# Tuning an antibody against a DUF302 protein

The target is a DUF302 domain-containing protein from Sulfolobaceae.

Target sequence: MKEIVIKTELPYNYKKLKGFFISPGVLRLFYDAKSIEVAGNLSYIINNKYNAIVYFSMSDIVWEIYSKNNKLKNKISIWLYPIINDNTGLHLKFETSRILPLKRTLESEVKAEVELLKSLLDALRRF

Starting antibody Fv, numbered sequentially along each chain: VH: EVHLVESGGGLVQPGRSLRLSCAASGFTLEFSALHWVRQAPGKGLEWVSDINIFGDNTGYADSVKGRFTVSRDNAKNSLYLQMNSLRGEDTAIYYCAKLEFFLRGGVYFYMDVWGQGTTVTVSS VL: DIQMTQSPILLSASVGDRVTITCRASQSIGSNFNWYQQRTNGSPRLLIYAADNLQSGVPSRFSGSGSGTDFTLTINSLQPDDEADYYCQQFNYSGGITFGAGTRLEIK

A model of the two together, with the target as the first chain:
């Protein structure tokens, strides 16, 4: 699987962000999720097509997205840690079985998703 | 299935207080935001108040600032609106509405689920 | 603050008609714009979010268009159940939350 790693800082408190990253709202960011249906505890159906599960692996929050034939399509590993000024460090690993786009183009796409995440979190600070 | 149920409305005299509740089910309030929206008799919708997804920032319409206080209890999965110094113009149906967001080249918000409302009448 | 002006205030039409309701923002709001329906004695119901996205469960005869300051809700082939009040909303995290005054749609 192709792998992209992003390291950045998020403008909000670490303890409060952990709850958000285990919530299905995260799927709207990294997957064009127009509908998200609860399928079970920490288990979801995206767009009536893909199955998503979330779990902890050591300190990581891990999302796995599967096709209808139970093939792993994407894996998102999220490590959050406290940094100065009550902000949060983010280490994000995005893994995909997609053949296209090429790794450089995929990296640009994932970076854009992380910037959109920063915008979302800033907006959710108000709302 | 997501449901919101408002309660605590009633008839009160001007200057008195009421506390409204909104009980949420089918989702966890900890990772969601709820808004208070009201509708005076024969009038349109007016946003009243919210508390953010993290519980540490609140918003109020100018017409209610200093008189109304929004709060939430994640353990009870509930939103509250404490309404003090009530006036005749506060007479309305009060709705609870769930914040949702859409991400496509930007961040867009909307209210996707609404409760049935609870009626507050402020009359001398 | 951002004002939302709806027109018409009252609209009367027949089953099968194509109707449009407009809403104008006092300044550009991009696509930070939604439409809601409220039937008599009912709660508001989301129809359209982010200007032109149809909410799940809303009939396809409803559509939204516009960006910036001018927005339109269209109902193709009006049905009896569409008799309601319709509200536009701007929802901009930097500009607040404002509803239009409403449009009452009556079926002849």
């Amino acid at each position: 699987m192709k792998e992209i790693v992003i390291k950045t800082e998020l403008p909000y408190n670490y303890k409060k962000l952990k709850g958000f990253f285990i919530s299905p709202g995260v799927l709207r960011l990294f997957y064009d999720a127009k509908s998200i249906e609860v399928a079970g505890n920490l288990s979801y159906i995206i767009n009536n097509k893909y199955n998503a599960i979330v779990y902890f692996s050591m300190s990581d929050i891990v999302w796995e997205i599967y096709s209808k034939n139970n093939k792993l399509k994407n894996k998102i590993s999220i490590w959050l840690y406290p940094i100065i000024n009550d902000n949060t460090g983010l280490h994000l690993k995005f893994e995909t079985s997609r053949i296209l786009p090429l790794k450089r183009t995929l990296e640009s796409e994932v970076k854009a998703e992380v910037e959109l995440l920063k915008s979302l979190l800033d907006a959710l600070r108000r709302f | 299935e997501v449901h919101l149920v408002e309660s605590g409305g009633g008839l009160v005299q001007p200057g008195r207080s009421l506390r409204l509740s909104c009980a949420a089910s089918g989702f966890t309030l900890e990772f969601s935001a709820l808004h208070w929206v009201r509708q005076a008799p024969g009038k349109g919708l007016e946003w009243v108040s919210d508390i953010n997804i993290f519980g540490d920032n609140t918003g109020y319409a100018d017409s209610v600032k200093g008189r109304f206080t929004v709060s939430r209890d994640n353990a009870k999965n509930s939103l509250y609106l404490q309404m003090n110094s009530l006036r005749g113009e506060d007479t309305a149906i009060y709705y609870c509405a769930k914040l949702e967001f859409f991400l496509r080249g930007g961040v867009y918000f909307y209210m996707d689920v609404w409760g049935q409302g609870t009626t507050v009448t402020v009359s001398s | 603050d951002i004002q939302m002006t709806q027109s018409p205030i009252l609209l009367s039409a027949s089953v099968g008609d194509r109707v449009t309701i407009t809403c104008r923002a006092s300044q550009s709001i991009g696509s930070n714009f939604n439409w809601y329906q409220q039937r008599t004695n009912g709660s508001p119901r989301l129809l359209i979010y982010a200007a032109d996205n149809l909410q799940s469960g809303v009939p396809s005869r409803f559509s939204g268009s516009g960006s910036g300051t001018d927005f339109t809700l269209t109902i193709n082939s009006l049905q009896p159940d569409d008799e309601a009040d319709y509200y536009c909303q701007q929802f901009n995290y930097s500009g607040g939350i404002t509803f239009g005054a409403g449009t009452r749609l009556e079926i002849k």

All structures and binding effects here come from modeling, and none has been tested at the bench.

## Variant 1: heavy N52Y and N57Q

The way I see it, heavy N52Y with N57Q is a large predicted loss for binding. In the parent, heavy Asn52 in CDR-H2 hydrogen bonds to the backbone of target Arg125 and rests against that residue and the terminal Phe127. Heavy Asn57 only grazes target Arg125 and Arg126. The variant has no reliable bound structure. Losing the Asn52 amide is a plausible cause, though the pair cannot be separated.

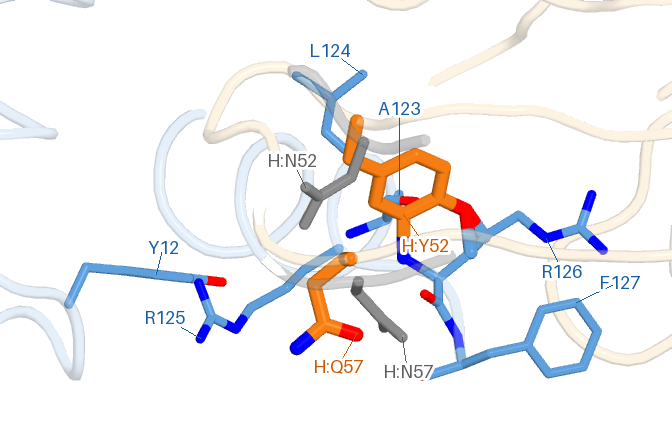
Heavy N52Y and N57Q near target Arg125, Arg126 and Phe127, with old side chains gray, new ones orange and target residues blue. Only one of the repeated predictions is pictured each time, with dashes for its possible hydrogen bonds; the text goes by what most predictions agree on, which may be fewer bonds.

## Variant 2: heavy N52V and F54Q

Predicted effect on affinity, heavy N52V with F54Q: strongly detrimental. Again, the model finds no convincing way to dock the antibody. Valine is close to asparagine in size but cannot make its side-chain hydrogen bond. Glutamine puts a polar group where heavy Phe54 lies against target Tyr12, Lys16, Leu17 and Leu124. Either mutation could be costly.

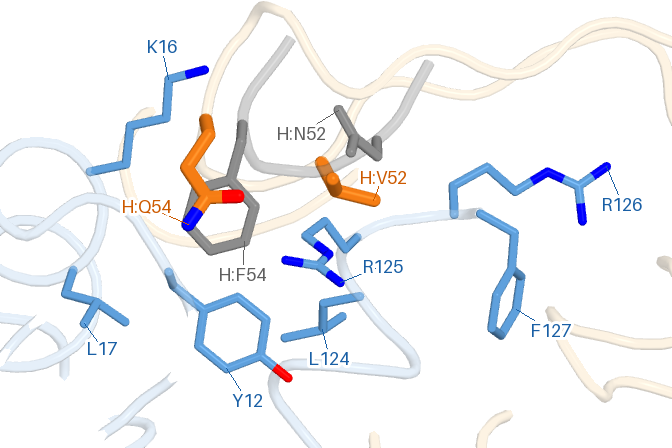
Heavy N52V and F54Q with target Tyr12, Lys16, Leu17, Leu124 and Arg125.

## Variant 3: heavy I53M and V107L

The heavy I53M and V107L variant is predicted to bind the target worse. Heavy Met53 keeps isoleucine's contacts with target Phe20 and Leu124 but loses the backbone hydrogen bond to Phe127. In CDR-H3, heavy Leu107 holds target Leu120 but gives up Ser119. Heavy Phe54 and Asp56 also lose target Tyr12. A new salt bridge from heavy Arg104 to target Asp32 apparently does not compensate.

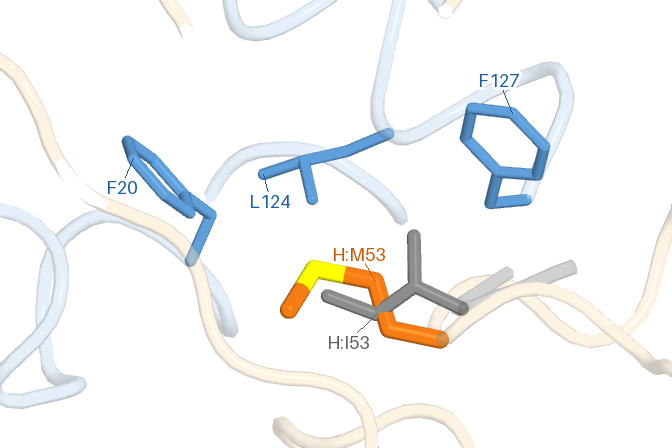
Heavy I53M beside target Phe20, Leu124 and Phe127.

## Variant 4: heavy I53T and F54W

As I read the prediction, heavy I53T with F54W is a gain for binding. Heavy Thr53 lets go of target Phe20 but adds a hydrogen bond to the Phe127 backbone. Heavy Trp54 trades target Leu17 for Phe20 and Leu121 while keeping Tyr12, Lys16 and Leu124. Heavy Asn52 gains a bond to the target Leu124 backbone, and heavy Asp56 loses its bond to target Tyr12.

The broader ring may cover this largely hydrophobic patch better, but the credit belongs to the pair. Both mutations enter the parent.

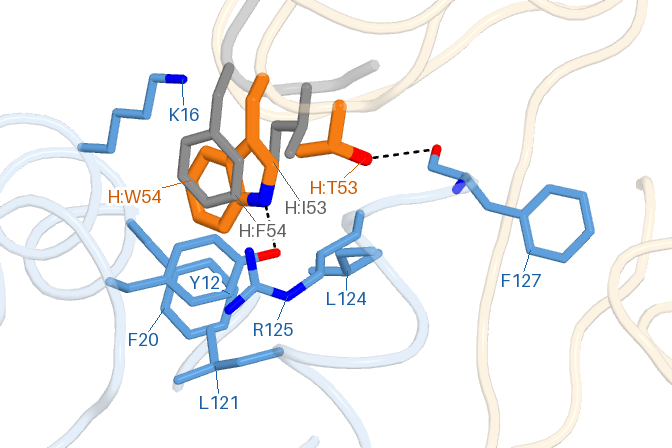
Heavy I53T and F54W among target Lys16, Phe20, Leu121, Leu124 and Phe127.

## Variant 5: heavy H35F and N57D

Expected effect on affinity, heavy H35F with N57D: detrimental. Heavy position 35, in CDR-H1, touches target Phe127 with either ring. In this parent, heavy Asn57 hydrogen bonds to the target Arg125 backbone, whereas aspartate simply rests on Arg126. Heavy Asn52 and Thr53 also lose their newly acquired bonds. Aspartate cannot donate to a backbone carbonyl as asparagine can, which may contribute.

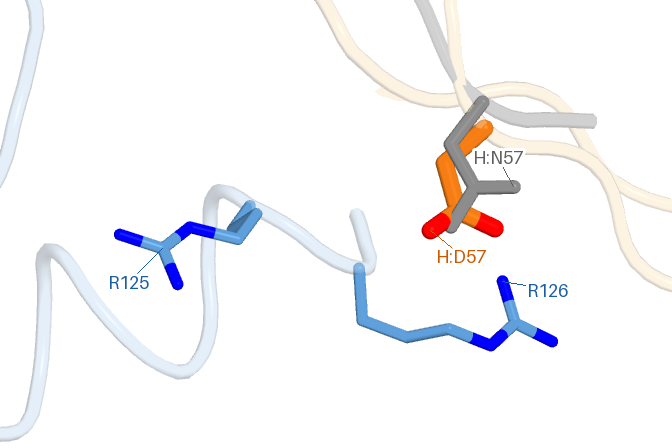
Heavy N57D next to target Arg125 and Arg126.

## Variant 6: heavy F109L

The heavy F109L variant is predicted to bind the target about as well. The smaller CDR-H3 side chain keeps target Ala123 and Phe127 but no longer reaches Leu124. Some CDR-H2 hydrogen bonds to the target backbone disappear, while light Tyr93 picks up target Arg126. A nonaromatic hydrophobe seems sufficient here, but with no advantage, the parent keeps phenylalanine.

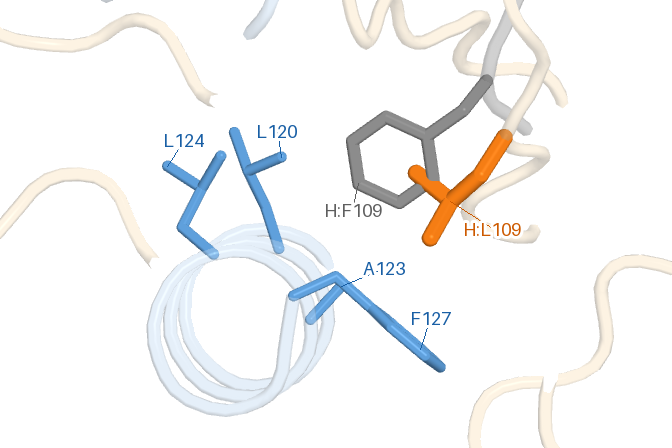
Heavy F109L with target Leu120, Ala123, Leu124 and Phe127.

## Variant 7: heavy N52W and W54L

To my eye, heavy N52W with W54L is a major predicted loss for binding. No trustworthy complex emerges. The parent's heavy Asn52 bonds to the backbone of target Leu124 and Arg125, a fit that bulky tryptophan is unlikely to reproduce. Leucine also offers less surface to the patch that heavy Trp54 covers, so both changes are suspects.

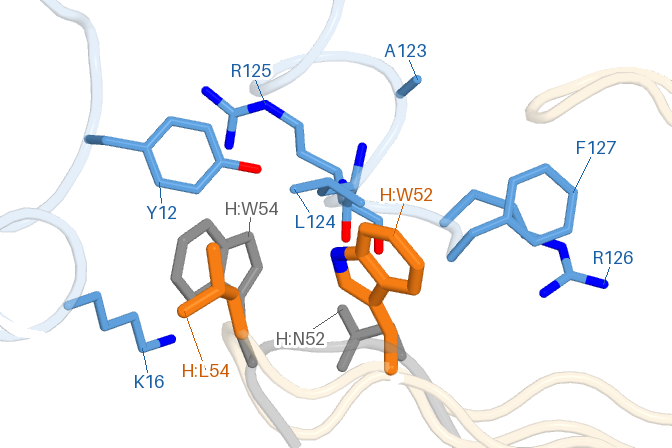
Heavy N52W and W54L, overlaid on the parent's pose, near target Lys16, Leu124, Arg125 and Phe127.

## Variant 8: heavy S32Y and Y110N

Modeled effect on affinity, heavy S32Y with Y110N: beneficial. Heavy Ser32 has no stable contact, and tyrosine only brushes target Pro24. Heavy Asn110 gives up tyrosine's faint contact with target Arg28. Nearby, heavy Phe31 moves off target Gly19 and onto Ile22 and Pro24. In CDR-H2, heavy Trp54 gains target Arg125, while heavy Asn52 and Thr53 each lose a bond to the target backbone.

The mutated residues' own contacts do not explain the gain, which may come from resettling the loops. Both mutations carry forward.

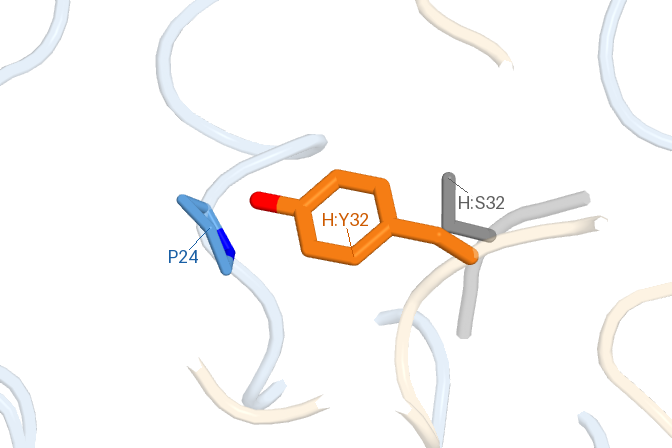
Heavy S32Y beside target Pro24.

## Variant 9: heavy Y32H and V107A

The heavy Y32H and V107A variant is predicted to bind the target far worse. Its placement is too uncertain to read new contacts. Alanine trims the side chain that heavy Val107 sets against target Leu120, and histidine replaces a ring at the edge of target Pro24. Lost hydrophobic packing or disturbed loops could be responsible, but neither mutation is isolated.

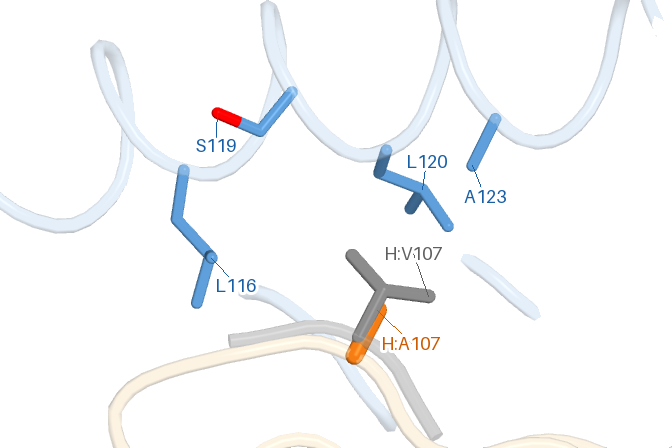
Heavy V107A, overlaid on the parent's pose, near target Leu116, Ser119, Leu120 and Ala123.

## Variant 10: heavy F31K

The way I see it, heavy F31K is a large loss for modeled binding. The parent's CDR-H1 ring sits on target Ile22, Ser23 and Pro24, while lysine finds no lasting contact. Heavy Glu100 also loses packing against target Arg28, and light Tyr93 against target Arg126. This single mutation suggests that the uncharged patch suits a broad ring much better than a flexible, charged chain.

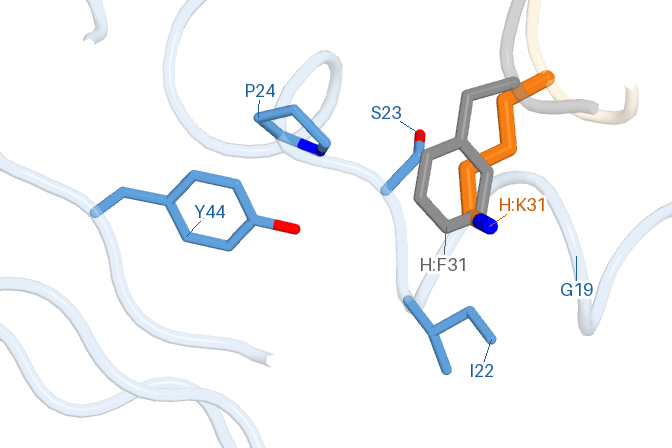
Heavy F31K with target Gly19, Ile22, Ser23, Pro24 and Tyr44.

## Variant 11: heavy T53M

Predicted effect on affinity, heavy T53M: beneficial. Threonine by now only skims target Phe127. Methionine lightly touches target Gly19, Phe20 and Leu124, and neighboring heavy Trp54 regains target Leu121. The flexible hydrophobe may help seat that ring, although its own contacts are slight.

Methionine also appears in variant 3, where the loss could reflect V107L, the different parent, or the replacement of isoleucine rather than threonine. Here it joins the parent.

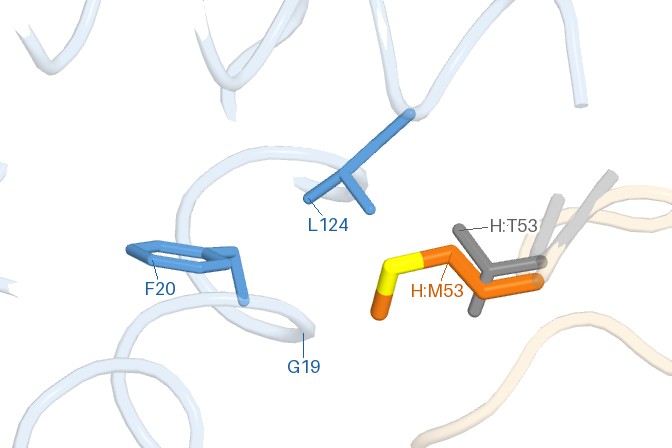
Heavy T53M near target Gly19, Phe20 and Leu124.

## Variant 12: heavy L103M

The heavy L103M variant is expected to bind the target about as well. Both CDR-H3 side chains nestle against target Leu29, Leu116 and Leu120. This helical leucine cluster appears to accept either medium-sized hydrophobe, and the parent stays unchanged.

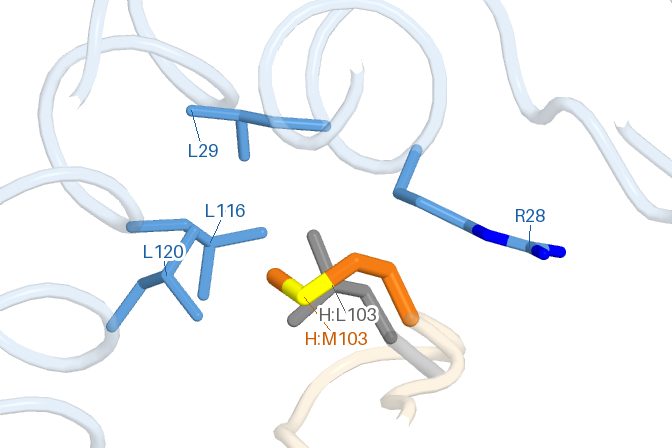
Heavy L103M with target Arg28, Leu29, Leu116 and Leu120.

## Variant 13: heavy F101W

On my reading, heavy F101W is a predicted loss for binding. Tryptophan keeps phenylalanine's contacts with target Gly25, Arg28, Leu120 and Leu124, and adds Phe20. However, heavy Leu103 comes away from target Leu116 and Leu120. The larger ring seems to win its extra contact by displacing a CDR-H3 neighbor.

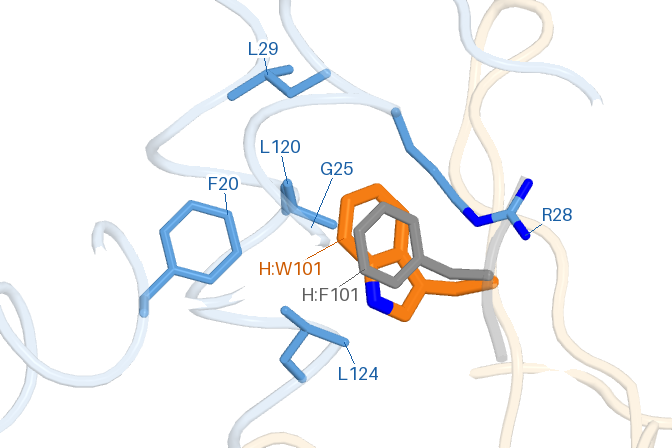
Heavy F101W among target Phe20, Gly25, Arg28, Leu120 and Leu124.

## Variant 14: heavy N52W

Computed effect on affinity, heavy N52W: strongly detrimental. Tryptophan abandons the hydrogen bond to target Arg125 and the contact with Phe127, settling on Leu120 and Leu124. The antibody shifts position, heavy Phe31 moves to target Ile36, Val38 and Tyr44, and heavy Trp54 loses its bond to the target Lys16 backbone.

This time position 52 changes alone. Together with the paired tyrosine and valine mutations, it suggests that the site needs both compact size and a polar amide.

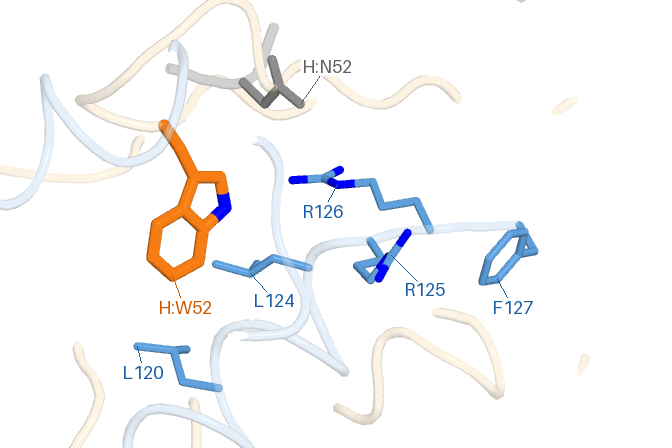
Heavy N52W with target Leu120, Leu124, Arg125 and Phe127.

## Variant 15: heavy L99S and light S56Q

The heavy L99S and light S56Q variant is predicted to bind the target about as well. Heavy Ser99 loses leucine's marginal contact with target Phe127, which heavy Ala33, His35 and Asp50 now touch. Heavy Leu103 slips off target Leu120. In CDR-L2, light Gln56 swaps a glancing contact with target Ser35 for one with Asn48. Both mutated positions look peripheral, and neither change is kept.

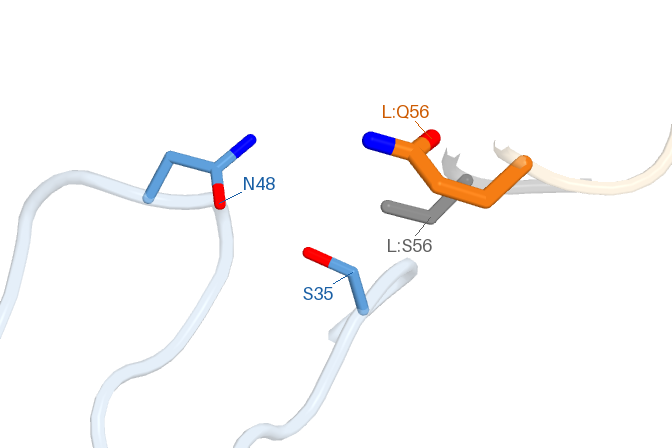
Light S56Q near target Ser35 and Asn48.

## Variant 16: heavy F31Y and F109L

As I see it, heavy F31Y with F109L is a non-event for predicted binding. Tyrosine preserves the ring contacts with target Ile22, Ser23 and Pro24 that lysine loses. Heavy Leu109 keeps target Phe127 but drops Ala123 and Leu124, while heavy Val107 trades target Ala123 for Ser119. The main hydrophobic contacts seem to survive well enough, and the parent stands.

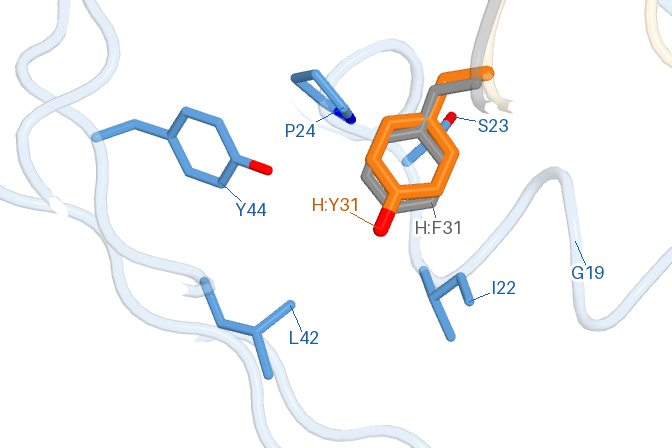
Heavy F31Y with target Ile22, Ser23, Pro24, Leu42 and Tyr44.

## What this target wants from a binder

The best design is variant 11, carrying heavy S32Y, I53M, F54W and Y110N. It is predicted to bind far better than the starting antibody, with a confidently modeled interface.

Final sequence: VH: EVHLVESGGGLVQPGRSLRLSCAASGFTLEFYALHWVRQAPGKGLEWVSDINMWGDNTGYADSVKGRFTVSRDNAKNSLYLQMNSLRGEDTAIYYCAKLEFFLRGGVYFNMDVWGQGTTVTVSS VL: DIQMTQSPILLSASVGDRVTITCRASQSIGSNFNWYQQRTNGSPRLLIYAADNLQSGVPSRFSGSGSGTDFTLTINSLQPDDEADYYCQQFNYSGGITFGAGTRLEIK

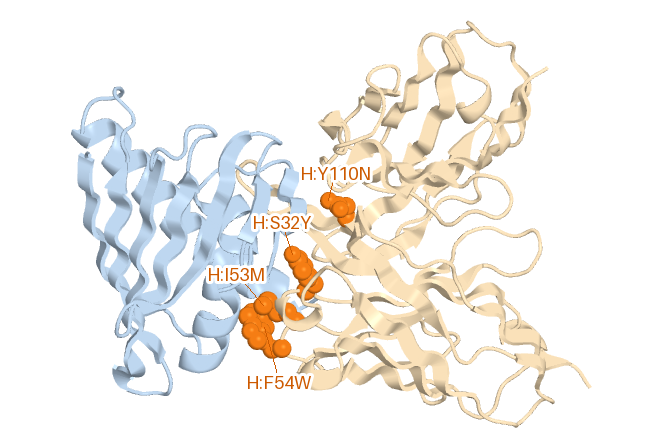
The final complex, with the target pale blue, the antibody pale orange and side chains that differ from the start as orange spheres.

The predictions favor hydrophobic coverage of the target's helices. Heavy 31 suits phenylalanine or tyrosine against target Ile22 through Pro24. Heavy Trp54 lies over target Lys16, Leu121, Leu124 and Arg125, with methionine preferred to threonine beside it at heavy 53. In CDR-H3, heavy Phe101, leucine or methionine at 103, and Val107 surround target Leu120. Phenylalanine or leucine at heavy 109 joins light Phe91 and Tyr93 around target Phe127.

The models also favor keeping a few polar anchors. Heavy Asn52 and Asn57 hydrogen bond to the target Arg125 backbone. Heavy Asp56 and Glu100, never varied here, form salt bridges with target Lys16 and Arg28, respectively.

The predictions argue against replacing heavy Asn52, putting lysine at heavy 31 or enlarging heavy Phe101 to tryptophan. Changes to heavy Asn57 and Val107 also call for caution, though that evidence comes only from paired mutations. Extra bulk appears useful only where the neighboring residues can keep their hold on the target.